# Side-chain changes in a minibinder for a bacterial amidase

The target is a bacterial N-acetylmuramoyl-L-alanine amidase.

Target sequence: MLESTQPSLLIVETRSRSDIVVGAPHHAPAGTPGLPCPEHSDSDENTGFIGRRLAEQLDCCGVIACNATIDPNKHRSSDYSLQIATWRPRVLVEIHGHGKIRSPYDVEISCGSAEFTTWSERLAAGIRRRISADPELADLTVCGRFSDIYFRATRTLTITDTRWLAYHIELSSRLRKPVTGRTGPPTGPAYRFIGYLAAALSEEHG

Starting binder sequence: MKITSELSDEELDLLRKLLQKYRGGNPDEIRDATIIIDYEDGSKSKITMKREDDIVNVDQDGKKAIIDVKA

The predicted pose of the binder on its target:
Amino acid sequence: MLESTQPSLLIVETRSRSDIVVGAPHHAPAGTPGLPCPEHSDSDENTGFIGRRLAEQLDCCGVIACNATIDPNKHRSSDYSLQIATWRPRVLVEIHGHGKIRSPYDVEISCGSAEFTTWSERLAAGIRRRISADPELADLTVCGRFSDIYFRATRTLTITDTRWLAYHIELSSRLRKPVTGRTGPPTGPAYRFIGYLAAALSEEHG
Amino acid sequence: MKITSELSDEELDLLRKLLQKYRGGNPDEIRDATIIIDYEDGSKSKITMKREDDIVNVDQDGKKAIIDVKA
Repeated sequence: MLESTQPSLLIVETRSRSDIVVGAPHHAPAGTPGLPCPEHSDSDENTGFIGRRLAEQLDCCGVIACNATIDPNKHRSSDYSLQIATWRPRVLVEIHGHGKIRSPYDVEISCGSAEFTTWSERLAAGIRRRISADPELADLTVCGRFSDIYFRATRTLTITDTRWLAYHIELSSRLRKPVTGRTGPPTGPAYRFIGYLAAALSEEHG
Repeated sequence: MKITSELSDEELDLLRKLLQKYRGGNPDEIRDATIIIDYEDGSKSKITMKREDDIVNVDQDGKKAIIDVKA
């Protein structure tokens, strides 16, 4: 076994719908803060678990890159990008994570340009309506306004690709990591959030 | 859960670790998937899983394994 016992993985799950695709290009499990990827050295811990759960609830295809060595969503020739292109989706939902250092929001949604801000704003509003009745999530801040968010994804090739509408969704650690500081998959509130996100996406895209 | 397989002990250990790392080791969460593994030396390995009911058929680089998730 190599000194790094965490090889780079691409996980591909085919479901009934390929017109919506969920991607998570920067996954590592909680407790793994770094990727072996010079272009993107911080991991988006647990985004793969979140992406899989979202794809399950949408009954759609999903692709997860774990411990990536090249930045999958910044190269059209990556196995990640090629897999998405093979499905020919109308909608890509790409799950990312942040530490809430530069963003004032728990959740930021971008469609990659100011031109498409209405799409990300509507999705954010649908999420806010649904979490407002959940006591553990009602105080989450969710923003989809391109001018107000930090993570705009204007240089992310999978997001700016004209073949599909893409949502770049950045989730704070609160939604990705166990509240008690444990390693492992996301907690119950995070899974309820994924359900609200799936419902908001279904309202917009069927 | 029982695994009947053509895989070596090393290959089985890798498969179990991958299932734990990605899926938390829950047998009910094993489903259709393709896993492409990129090693540091540039080589690749491919694992295909196909589930029918409680049986998961695994192909790892041409070697077969069967996972009976209820056994």

All structures and outcomes described here are computed predictions, untested by experiment.

## E40->F

With E40->F on the binder, predicted affinity falls sharply relative to the starting design, which remains the incumbent. E40 sits in a loop and makes no lasting contact with the target. With phenylalanine there, the binder cannot be placed reliably, so there are no new contacts to compare. A bulky aromatic ring may be hard to accommodate in this loop.

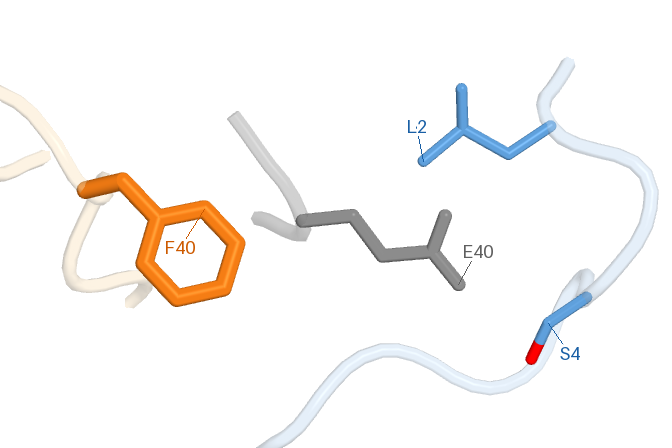
E40->F, with the variant laid onto the earlier pose, showing the old side chain in gray, the new one in orange and target L2 and S4 in blue. The close-ups each come from a single predicted structure, whose polar contacts are dashed; only those that persist from model to model count as bonds in the text.

## K17->G

The sequence containing K17->G is predicted to bind about as tightly as the incumbent, and the change is not kept. Neither residue holds a steady target contact from this site in helix 1. Nearby, binder K21 stops resting against target Q6, at no evident cost. Glycine generally destabilizes helices, but this position appears to tolerate it.

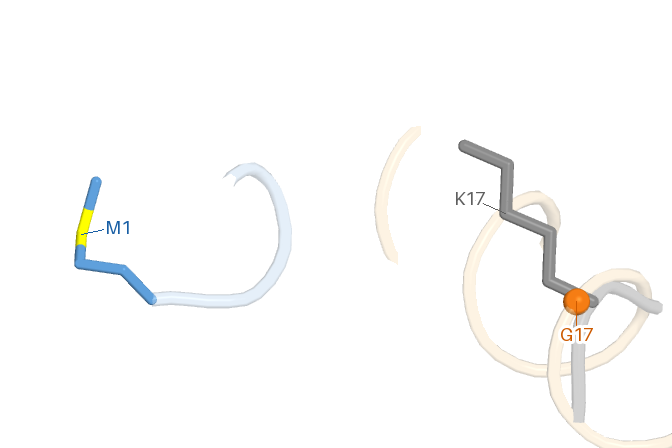
K17->G on the binder, shown with target M1.

## I36->Y

The predicted binding call for I36->Y is a large gain, and this variant becomes the incumbent. Position 36 lies in binder strand 2, which pairs with a target strand. Both residues form a backbone hydrogen bond with target L10 and lie against its side chain, but tyrosine also reaches target V12. Alternate residues of a strand point the same way, so a broad ring can cover both, which plausibly explains the gain. Elsewhere, binder Y39 settles against target P7, while binder K21 leaves target Q6 and binder K44 loses its salt bridge to target D79.

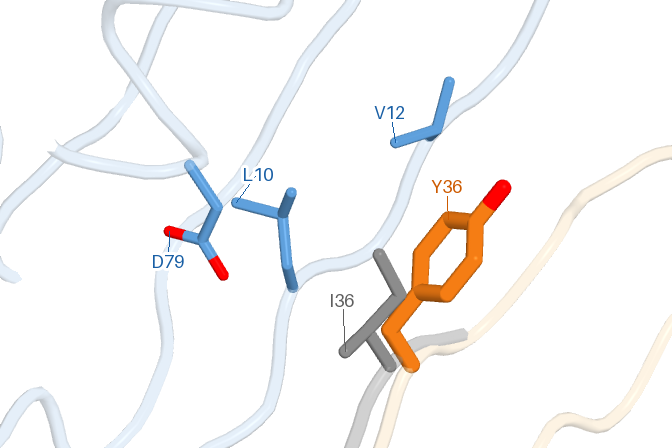
I36->Y, shown with target L10, V12 and D79.

## L18->V

After L18->V, the binder is expected to hold the target about as tightly as the incumbent does, so leucine stays. L18, in helix 1, rests against target L9, which the shorter valine only grazes. Close packing between these two residues therefore seems dispensable.

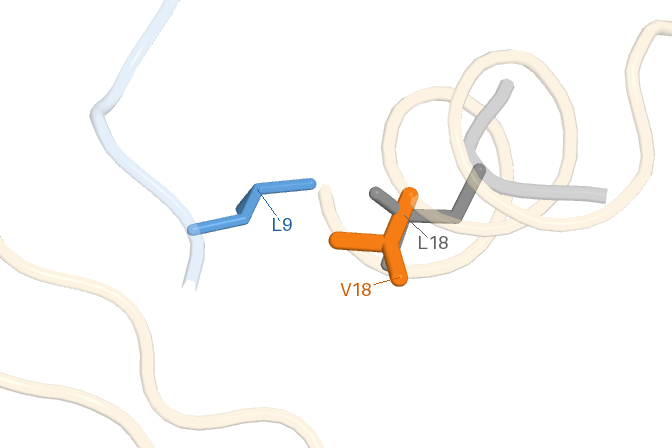
L18->V, shown with target L9.

## Y22->L

With Y22->L on the binder, computed affinity drops far below that of the incumbent, and the change is rejected. Y22, in helix 1, only brushes target F49 in the incumbent, and the leucine variant yields no dependable binding arrangement. So slight a contact does not explain the loss. In the starting model, however, Y22 lies against target I11, R52 and I64, so its ring or hydroxyl may matter more than a single pose suggests.

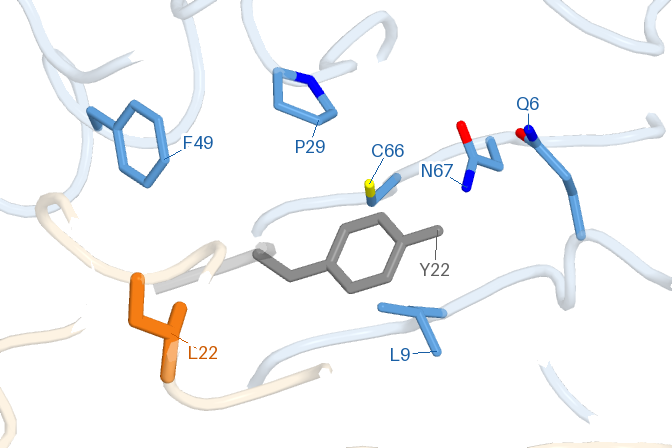
Y22->L, with the variant laid onto the earlier pose, shown with target Q6, L9, P29, F49, C66 and N67.

## E40->P

The sequence containing E40->P is predicted to bind more tightly and becomes the incumbent. Glutamate makes only glancing contact with target T5, whereas proline nestles against target T5 and Q6. Proline is compact and restricts its own backbone, so it may both fit this surface and steady the binder loop that follows strand 2.

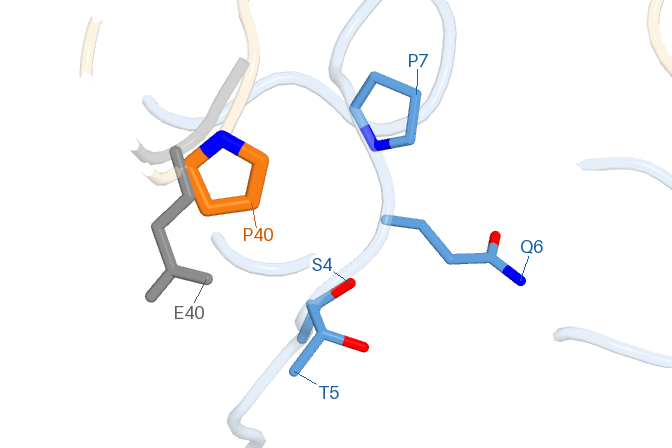
E40->P, shown with target S4, T5, Q6 and P7.

## Y36->L

The computed binding call for Y36->L is a loss, and tyrosine is retained. Leucine preserves the backbone hydrogen bond and packing with target L10 but gives up target V12. A new contact between binder E29 and target R52 does not compensate. Both isoleucine and leucine miss V12 and fare worse than tyrosine, which suggests that this position needs reach as well as hydrophobicity.

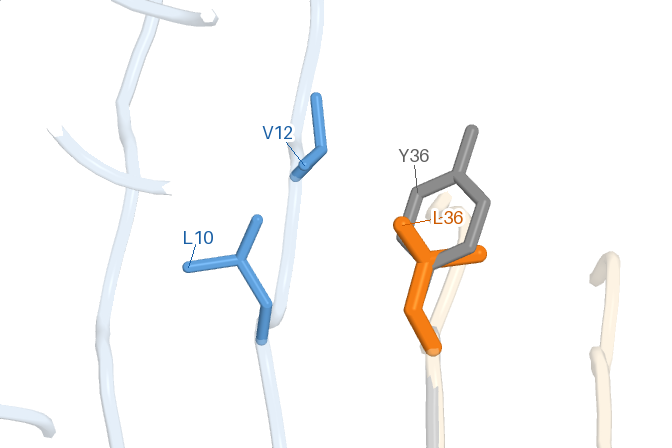
Y36->L, shown with target L10 and V12.

## P40->Y

After P40->Y, the binder is predicted to hold the target far more loosely than the incumbent does, so proline stays. Where P40 fits against target T5 and Q6, the tyrosine variant has no trustworthy placement at all. The result echoes phenylalanine at this position and strengthens the inference that the loop accommodates large aromatic rings poorly.

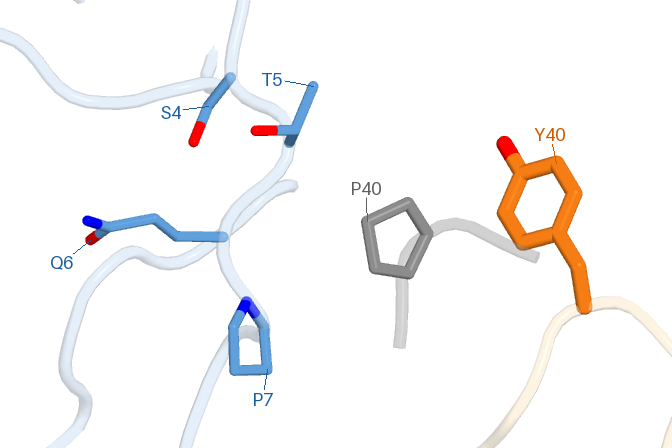
P40->Y, with the variant laid onto the earlier pose, shown with target S4, T5, Q6 and P7.

## R23->V

With R23->V on the binder, predicted affinity rises greatly, and this variant takes over as the incumbent. R23, in helix 1, only skims target F49, while valine makes hydrophobic contact with target I11. Binder R31 also ceases to lie close to the similarly charged target R52. The gain may combine better nonpolar packing with less positive charge near that target arginine, although the two effects cannot be separated here.

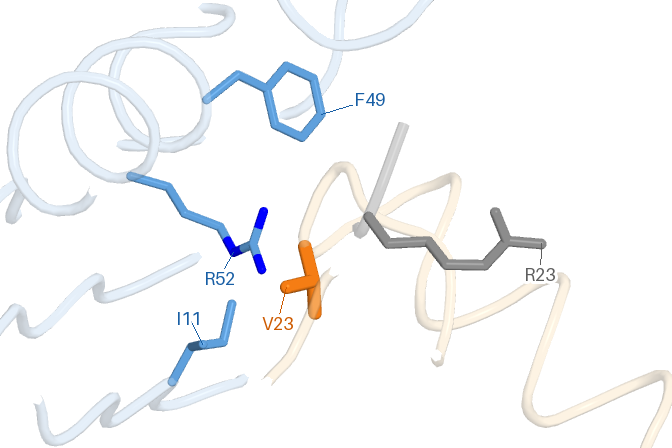
R23->V, with the old binder laid onto the new pose, shown with target I11, F49 and R52.

## N26->D

The sequence containing N26->D is modelled to bind with essentially unchanged tightness, and the incumbent stands. Neither asparagine nor aspartate in this binder loop contacts the target consistently. The change adds a negative charge with little difference in shape, and that charge apparently finds nothing close enough to attract or repel.

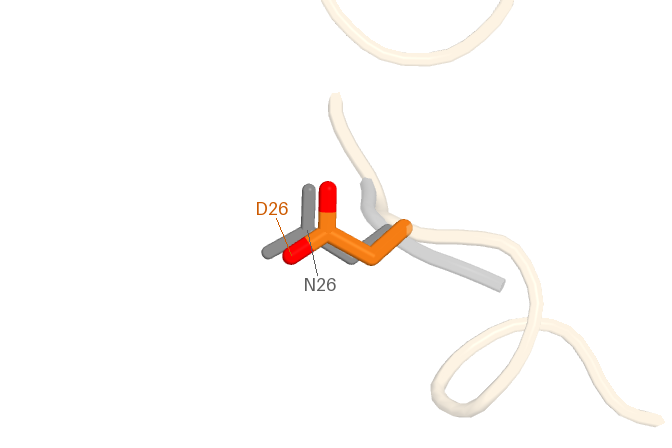
N26->D, with no target residue near enough to be drawn.

## L18->V/D38->N/Y39->N/T48->V

The predicted binding call for L18->V/D38->N/Y39->N/T48->V is a gain, and all four changes pass into the new incumbent. V18 lies against target L9, as leucine does before it. In strand 2, N38 keeps the backbone hydrogen bond to target S8 while shedding a negative charge, and N39 retains only a trace of the tyrosine's contact with target P7. Position 48, in strand 3, has no stable target contact with either residue.

Meanwhile, binder L14 and K21 come to rest on target P7, and binder E29 approaches the like charge of target E56. Perhaps the smaller residue at 39 lets helix 1 close in on P7, but no single change can be credited. Only L18->V has been tried alone, with little effect in an earlier incumbent.

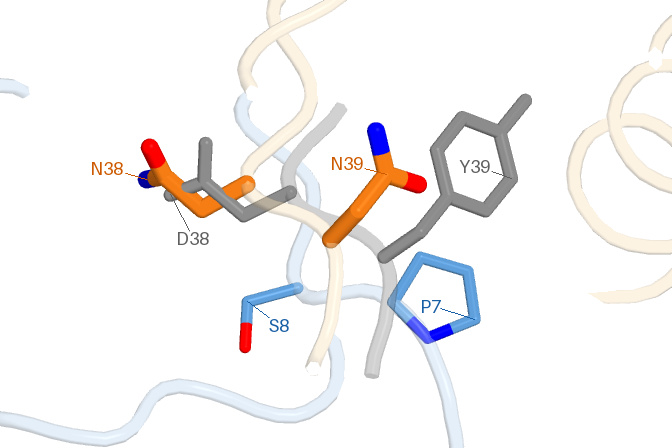
D38->N/Y39->N, shown with target P7 and S8.

## K21->Y/Y22->M/E29->W/Y36->F

After K21->Y/Y22->M/E29->W/Y36->F, the binder is expected to hold the target about as tightly as the incumbent does, and none of the changes is adopted. In helix 1, Y21 gives up lysine's hydrogen bond to target Q6 and its contact with P7, but adds packing against target A28 and N67 and a hydrogen bond to N67. M22 still lies against target I11 and R52. It loses tyrosine's contacts with target E13 and bonds to R52 through the backbone instead.

In the loop, W29 trades a salt bridge with target R53 for broad packing across target F49, R52, R53, E56 and P185, and replaces a like-charge approach to E56 with a hydrogen bond. F36 covers target L10 and V12 as tyrosine does, consistent with the ring being the useful feature. Gains and losses may cancel, so the individual changes need not be neutral.

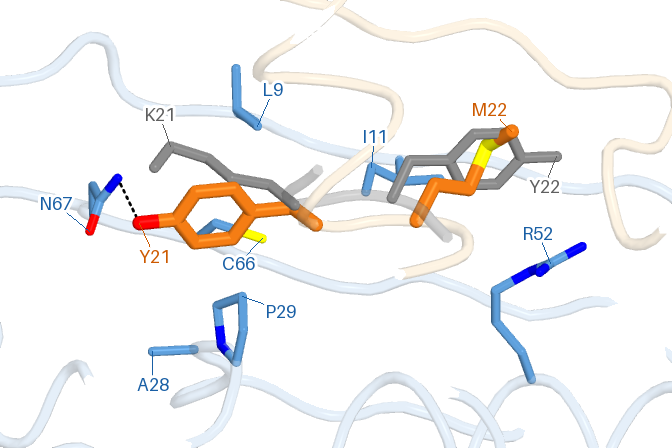
K21->Y/Y22->M, shown with target L9, I11, A28, P29, R52, C66 and N67.

## K17->Q/R31->K/A33->R/N38->L

With K17->Q/R31->K/A33->R/N38->L on the binder, computed affinity decreases steeply, and the incumbent is kept. Q17 remains at the fringe of target Q6 and P7, and L38 preserves the backbone bond to target S8. In the loop, K31 keeps the salt bridge to target E56 but loses arginine's packing there.

In strand 2, A33 scarcely meets target V12 and E13, whereas R33 presses against target E13 and R52. It forms a salt bridge with the former but brings positive charge beside the latter. Binder Y22 loses its hydrogen bond to R52, and binder K21 loses its packing against target P7 and L9, although binder E29 gains a salt bridge to R52 and contact with target P185. Crowding and repulsion near R52 could account for the loss, but this variant does not isolate a cause.

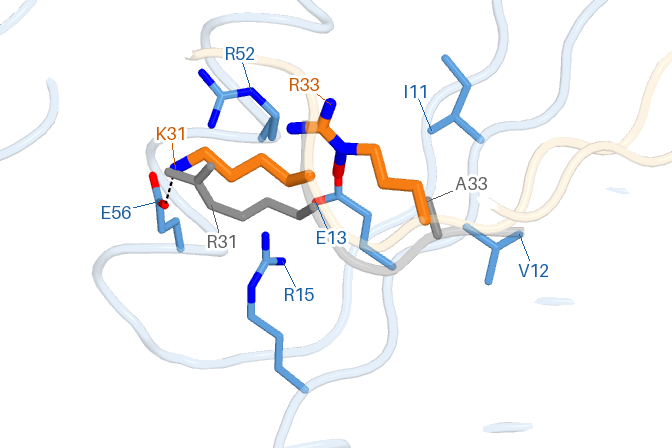
A33->R/R31->K, shown with target I11, V12, E13, R15, R52 and E56.

## Q20->R

The sequence containing Q20->R is predicted to bind with much the same tightness, so glutamine stays. Both side chains make only marginal contact with target P29 and F49 from helix 1. Arginine finds no salt-bridge partner, which probably explains why its added length and charge matter so little.

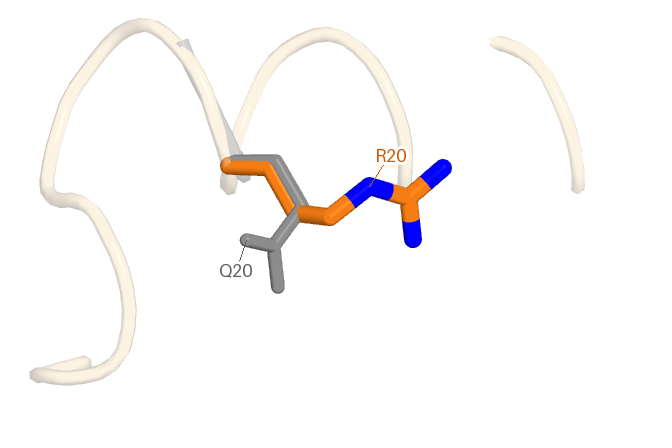
Q20->R, with no target residue within drawing range.

## L14->E/V23->S/G24->E/I30->L

The modelled binding call for L14->E/V23->S/G24->E/I30->L is a loss, and the changes are set aside. In helix 1, E14 gives up leucine's packing against target P7. V23 lightly touches target F49 and R52 in this incumbent, and serine keeps only the touch on F49. In the loop, L30 loses isoleucine's faint contact with target R52.

Where G24 only grazes target F49 and P185, glutamate lies against F49 and G184 and bonds to the G184 backbone. Elsewhere, binder K21 loses its backbone hydrogen bond to target H27, and binder R31 loses its packing against target E56 and nears the like charge of target R15. Making positions 14 and 23 polar may outweigh the added contacts, though the blame cannot be apportioned.

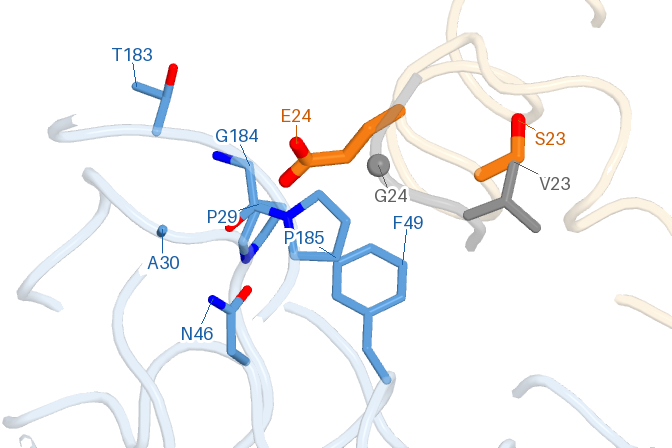
G24->E/V23->S, shown with target P29, A30, N46, F49, T183, G184 and P185.

## I30->V

After I30->V, the binder is predicted to hold the target about as tightly as the incumbent does, and isoleucine remains. Either residue in this loop just brushes target R52, so the extra carbon of isoleucine seems to contribute little.

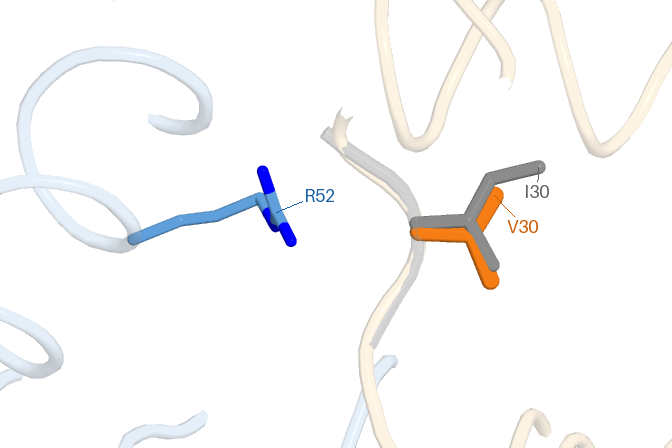
I30->V, shown with target R52.

## The design carrying L18->V/R23->V/I36->Y/D38->N/Y39->N/E40->P/T48->V

The best design overall has a confidently modelled interface and is predicted to bind far better than the starting design.

Its sequence is: MKITSELSDEELDLLRKVLQKYVGGNPDEIRDATIYINNPDGSKSKIVMKREDDIVNVDQDGKKAIIDVKA

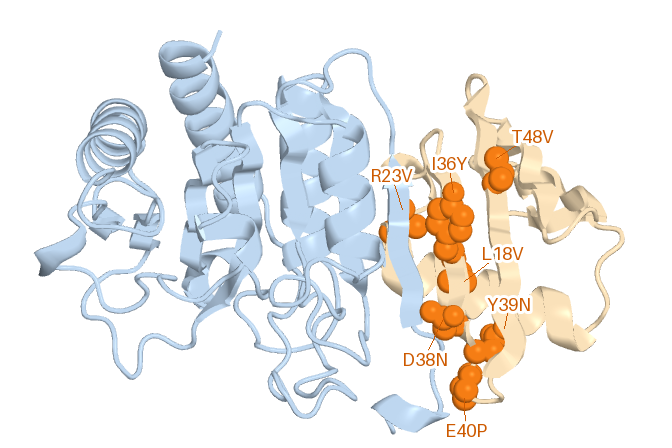
The whole final complex, with the target in pale blue, the binder in pale orange and side chains that differ from the start as orange spheres.

The predictions favor a binder that pairs with the target's strand and covers its hydrophobic side chains. Binder T34, Y36 and N38 make backbone hydrogen bonds to target V12, L10 and S8, respectively. On one face, an aromatic ring at binder position 36 spans target L10 and V12. On the other, binder V18, I35 and I37 gather around target L9, with I35 also reaching target I11. Just beyond the strand, a compact proline at binder position 40 suits target T5 and Q6.

In helix 1, the models favor tyrosine at 22, against target I11, E13 and R52, and valine over arginine at 23. Methionine at 22 is tolerated in one combination. Nonpolar binder L14 and the long chain of K21 cover target P7, while binder loop residues E29 and R31 form salt bridges with target R53 and E56, though none of these four positions is varied alone. Single changes at binder positions 17, 18, 20, 26 and 30 make little difference.

The predictions argue against large aromatic residues at binder position 40, leucine at 22, and leucine or isoleucine at 36. More tentatively, they disfavor added positive charge beside target R52 and polar replacements for binder L14 and V23.